The target was large ribosomal subunit protein bL19 from Thermosipho melanesiensis.

Target sequence: MSMDNLIRIIEKDQVKEVPEFRPGDTVRVYVKFKEGNKERTQAFEGIVISLRGSGVGKTFTVRRIGANGIGVERIFPLYAPIIEKIEVVRRGKVRRAKLYYLRNIRGKVKIKERR

Starting minibinder sequence: SFEDLSEEERRERARRLLVEMRRLLRDFKEKTASASPKMEAYYVEEYGSILYGMYRMLARLIGRKEAKRATLAAIREIAAQ

A model of the two together, with the target as the first chain:
């Protein structure tokens, strides 16, 4: 039954608590995917440039520079089932809630560490 | 924020979330009852994502163990209707 698929999603949940993070932080998002019959995990690491929404519909956008030097952005629902876990790699100090200006920066981004 | 919520407020929000969860599950059951296999897979992905989000929010209100038990119970309740 189709309800069994929903049960499986809940029963298999091993995801740790979502850490607190904010724009400017560097996070590593571990995303689950299927490769044949096996479930595998791939990491997407970058700077959080925005958070949007509230409650169950909350999303965040992570930006990184790919191997070819081109910016890659990915929008994640905070509670997406494909997210295995989120790690805060580095806490950044910023004055803005949205960091879209990073899209125009060539070279290394300089954000002071906070703590 | 959740830190400022009283025990009573957490229970109230959890109760309302469970009501919405049951509504979602009934809608899912109705939509999948007549769906093609292709559409069924689509609904599982879409409703599964929404359900998971509700479950995680419930876990923040009443703890992961109780949220998991309550969510599974809700799914099984609607499945049996």

All structures and binding changes described here were predicted by computation, not observed in experiments.

## Candidate 1

We begin with three swaps in the binder: isoleucine in place of Met57, glutamine in place of Arg60 and histidine in place of Arg64. Together they were predicted to be neutral, so the starting design remained the baseline. Met57 had rested against the target's Gly55, Val56 and Tyr79, Arg60 had hydrogen-bonded to that tyrosine, and Arg64 had formed a salt bridge with the target's Asp13. The candidate could not be placed reliably, leaving its contacts unknown.

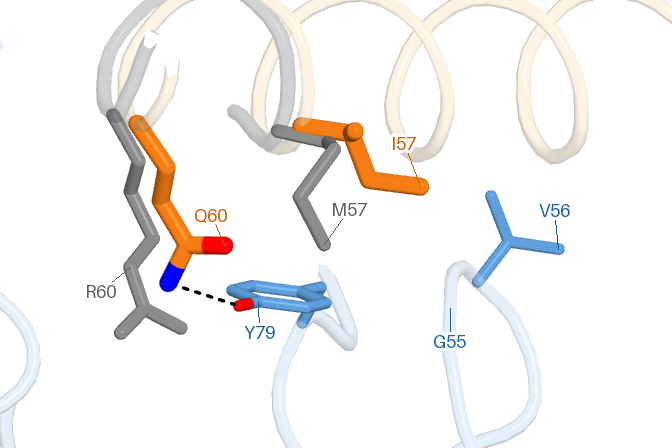
Isoleucine in place of Met57 and glutamine in place of Arg60, with old side chains gray, new ones orange, and target Gly55, Val56 and Tyr79 blue. Throughout, dashed lines are the polar contacts of just the one model drawn; a bond that most other predictions lack is treated as absent in the text.

## Candidate 2

Alanine in place of Gly53, in the binder's second helix, left the score essentially unchanged and was not kept. Like glycine, it only grazed the target's Val56 and Tyr79. One methyl group was perhaps too short to reach them usefully.

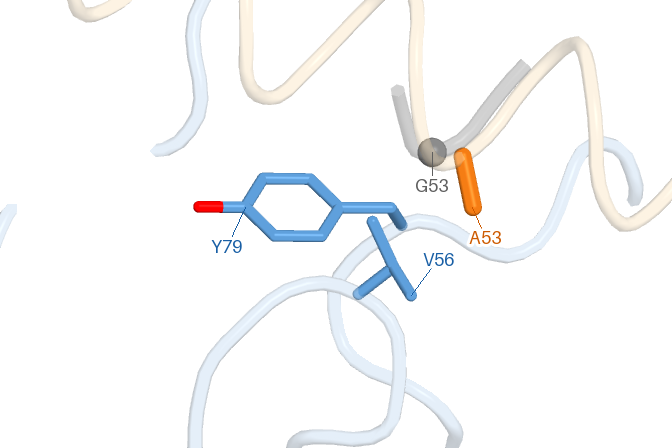
Alanine in place of Gly53, beside target Val56 and Tyr79.

## Candidate 3

Next came methionine in place of Tyr55, glutamine in place of Arg56 and phenylalanine in place of Met57. The modelled interface improved, and this became the baseline.

Binder Met55 gave up tyrosine's hydrogen bond to target Asp13 and lay against target Ile10 and Val15, a reasonable setting for a flexible, nonpolar side chain. Gln56 preserved arginine's contacts with the target's Val15, Tyr79 and Lys16 backbone, without the charge. Phe57 brought an aromatic ring to the patch methionine had covered. Nearby, binder Tyr52 shifted its hydrogen bonding from target Asp13 to Lys16 and the Gln14 backbone. No single swap could be credited.

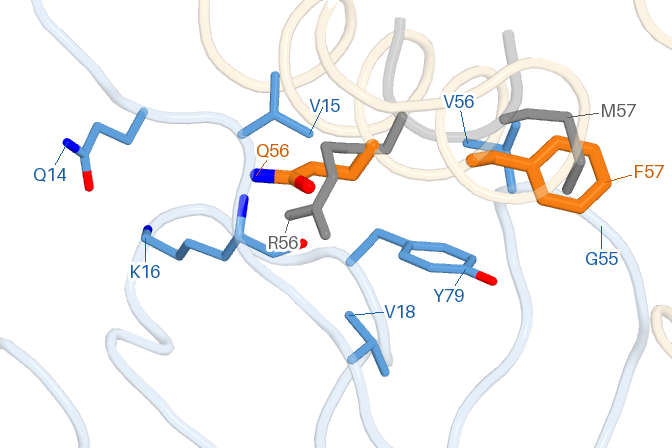
Glutamine in place of Arg56 and phenylalanine in place of Met57, with target Val15, Lys16, Gly55, Val56 and Tyr79.

## Candidate 4

Leucine in place of the binder's Tyr47 was expected to leave affinity about the same, and the baseline stood. Leucine settled against target Leu6, which tyrosine had hardly reached, but binder Thr32 and Glu40 lost interactions with target Ser2. Gains and losses may have cancelled.

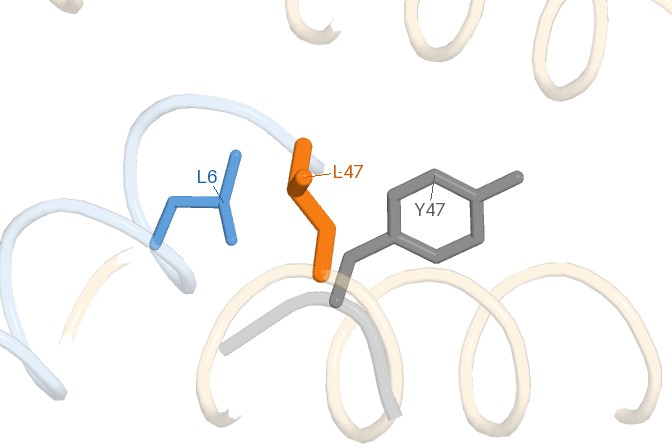
Leucine in place of Tyr47, next to target Leu6.

## Candidate 5

In the binder's third helix, leucine in place of Ile75 was predicted to be neutral and was set aside. It retained the target's Leu6 and Ile7 as partners while trading Met3 for Ile10. This hydrophobic face of the target helix apparently accommodated either isomer.

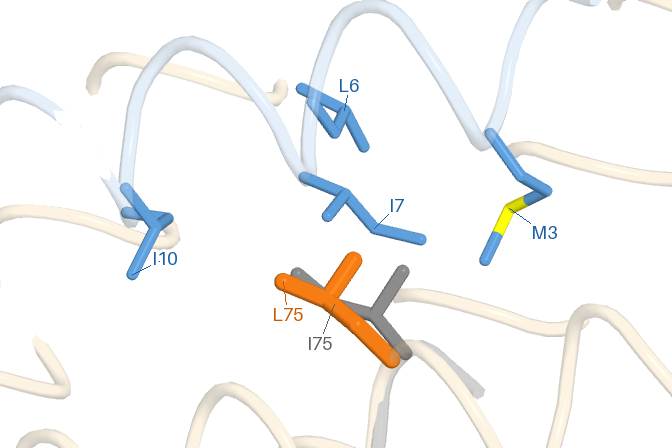
Leucine in place of Ile75, among target Met3, Leu6, Ile7 and Ile10.

## Candidate 6

Histidine in place of the binder's Arg64, now alone, was inferior by the score and was dropped. In this baseline, arginine touched target Val15 and formed a salt bridge with Glu17. Shorter and mostly uncharged, histidine might struggle to replace that pairing, though no dependable structure emerged. The same swap had been part of a neutral trio in candidate 1, so its cost may depend on its neighbours.

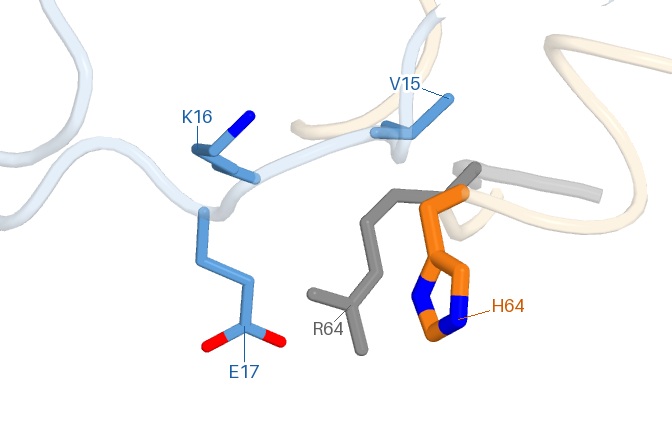
Histidine in place of Arg64, near target Val15, Lys16 and Glu17.

## Candidate 7

With tryptophan in place of the binder's Ser49, the modelled interface deteriorated, so serine stayed. It had only brushed target Pro81. There may have been too little room for a bulky indole ring, but the candidate's placement was too uncertain to tell.

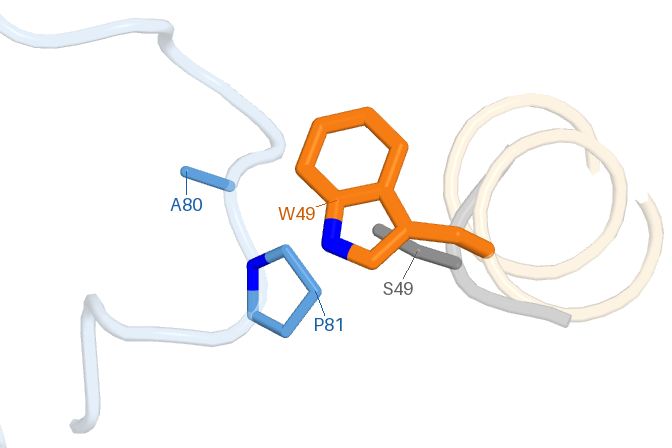
Tryptophan in place of Ser49, by target Ala80 and Pro81.

## Candidate 8

Isoleucine in place of the binder's Phe57 was expected to reduce affinity and was not adopted. It still met the target's Gly55 and Tyr79 but lost Val56, and new contacts between the binder's N-terminus and target Glu20 did not compensate. Methionine and phenylalanine had both spanned all three residues, suggesting that reach mattered here.

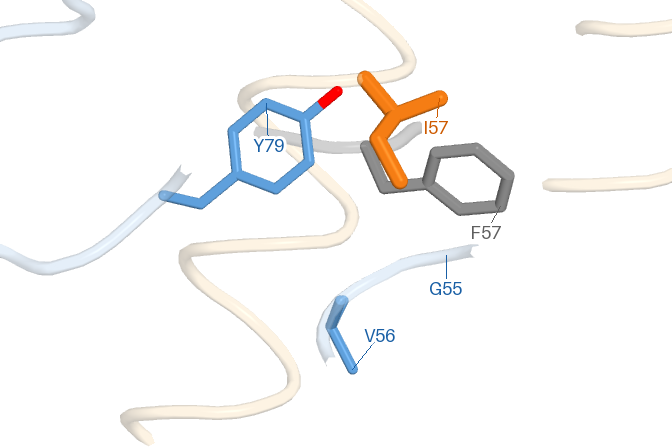
Isoleucine in place of Phe57, facing target Gly55, Val56 and Tyr79.

## Candidate 9

Methionine in place of the binder's Gly53 was predicted to be beneficial and joined the baseline. It nestled against the target's Val56 and Tyr79, which glycine and alanine had scarcely touched. Its longer nonpolar chain probably filled space that both had left open.

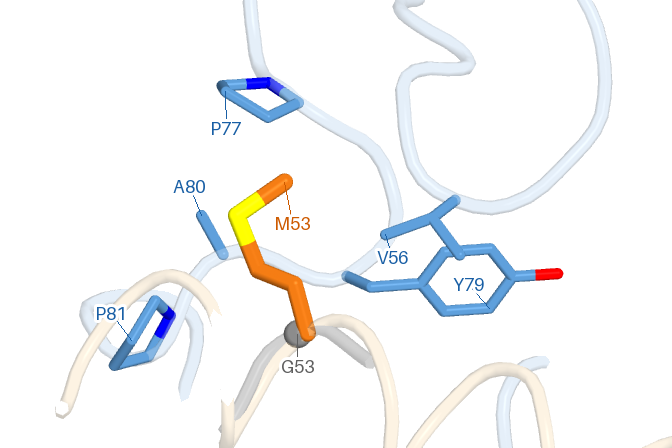
Methionine in place of Gly53, with target Val56, Pro77 and Tyr79.

## Candidate 10

Threonine in place of the binder's Val44 was superior by the score and was carried forward too. Both side chains leaned on target Asn5, so the contacts did not explain the gain. Threonine resembles valine with one methyl exchanged for a hydroxyl, which may have suited this polar neighbour.

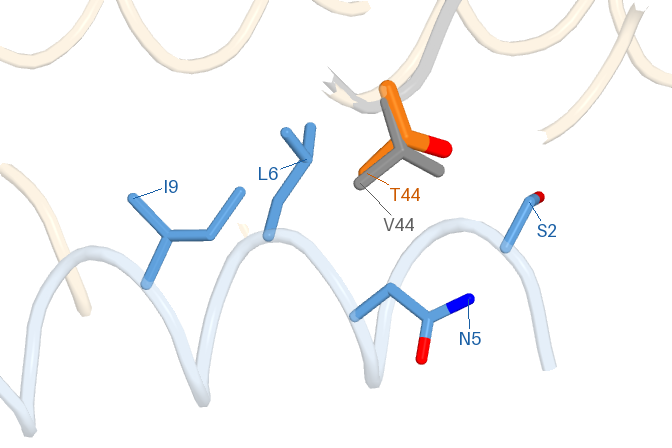
Threonine in place of Val44, alongside target Ser2, Asn5, Leu6 and Ile9.

## Candidate 11

The binder then received aspartate in place of Glu3, tyrosine in place of Phe28 and valine in place of Thr44. The combination was predicted to be deleterious, and the baseline held. Asp3, like glutamate, left a negative charge near target Glu20. Tyr28 kept the ring's contacts with target Ser2, Met3 and Leu6 and added a hydrogen bond to the Ser2 backbone. Val44 still touched target Asn5 but reversed the preceding swap, a plausible contributor that could not be separated from the others.

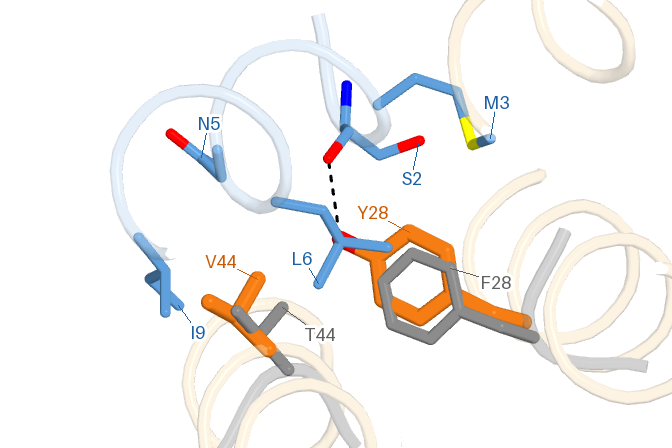
Tyrosine in place of Phe28 and valine in place of Thr44, with target Ser2, Met3, Asn5 and Leu6.

## Candidate 12

Tryptophan in place of the binder's Gln56 was expected to reduce affinity sharply and was discarded. Glutamine had lain against target Val15 and Tyr79 while hydrogen-bonding to the Lys16 backbone, as arginine had earlier. The new arrangement was unreliable, but a broad, rigid ring plausibly fitted poorly where two slender polar chains had served.

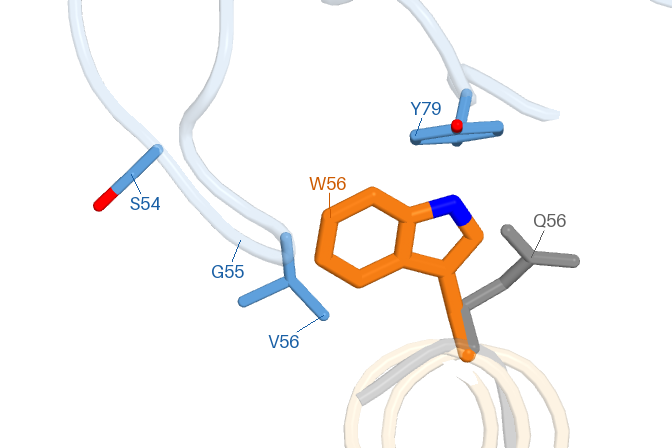
Tryptophan in place of Gln56, with the old binder overlaid on the new pose near target Ser54, Gly55, Val56 and Tyr79.

## Candidate 13

Leucine in place of the binder's Ala79 was far inferior by the score, so alanine remained. Its methyl group had sat against target Met3. Leucine may have crowded that spot, although there was no trustworthy model of the complex to confirm it.

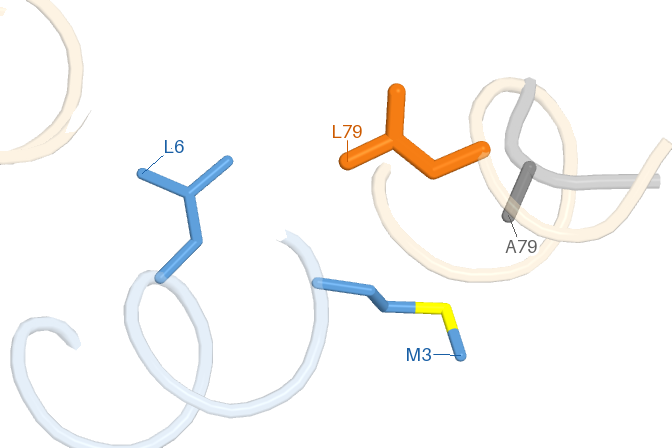
Leucine in place of Ala79, with the old binder overlaid on the new pose beside target Met3 and Leu6.

## Candidate 14

This binder combined valine in place of Thr44, tyrosine in place of Gln56 and glycine in place of Ala59. The modelled interface deteriorated greatly, and none was kept. With no secure placement, the fate of the old contacts with target Asn5, Val15, Lys16 and Tyr79 was unclear. Losing threonine, putting another aromatic at position 56 and loosening the helix with glycine could each have contributed.

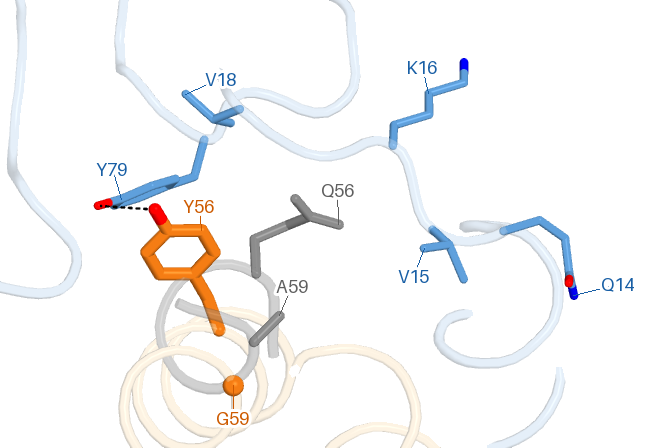
Tyrosine in place of Gln56 and glycine in place of Ala59, near target Val15, Lys16 and Tyr79.

## Candidate 15

Threonine in place of Ser49, glycine in place of Met53 and phenylalanine in place of Met55 were together predicted to be strongly deleterious, leaving the baseline intact. Binder Ser49 had just skimmed target Pro81, whereas Met53 had covered target Val56 and Tyr79, and Met55 had met target Ile10 and Val15. Removing the Met53 side chain probably hurt, but the new binding geometry was uncertain and the blame could not be divided.

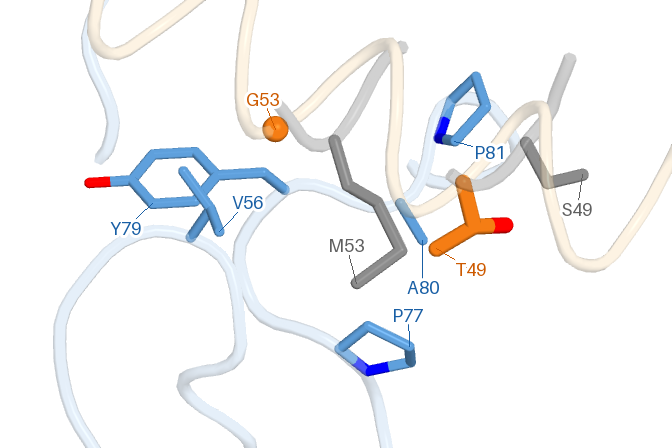
Glycine in place of Met53 and threonine in place of Ser49, with target Val56, Tyr79 and Pro81.

## The resulting design

The best design was candidate 10: SFEDLSEEERRERARRLLVEMRRLLRDFKEKTASASPKMEAYYTEEYGSILYMMMQFLARLIGRKEAKRATLAAIREIAAQ

It differed from the start by carrying Thr44, Met53, Met55, Gln56 and Phe57, and was far superior by the score. Its interface was predicted with moderate confidence.

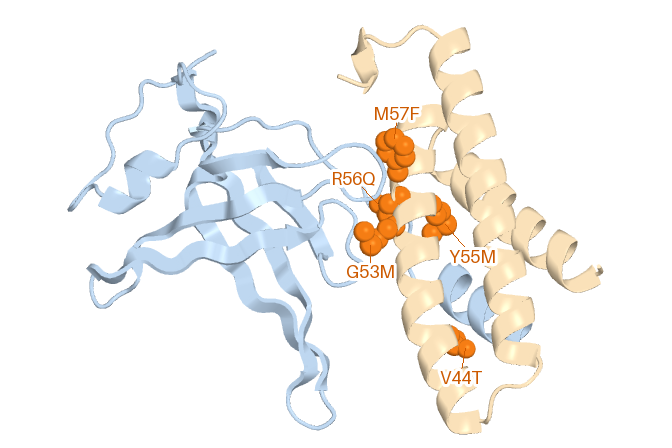
The whole final complex, with the target pale blue, the binder pale orange and side chains that differ from the start as orange spheres.

What, then, did this target want? The predictions favored nonpolar cover for two surfaces. Binder Phe28, Leu72, Ile75 (or leucine) and a small Ala79 lined the target's helical face of Met3, Leu6, Ile7 and Ile10. Far-reaching hydrophobic side chains at binder positions 53 and 57 covered target Val56 and Tyr79, while Met55 linked target Ile10 and Val15.

Around these patches, the favored design used polar groups: Thr44 beside target Asn5, Tyr52 and a slender Gln56 hydrogen-bonding to the target's Gln14–Lys16 loop, and Arg60 and Arg76 pairing with target Glu20 and Glu11, respectively. The predictions argued against aromatics at binder position 56, much added bulk at 49 or 79, and shorter side chains at 53, 57 or 64.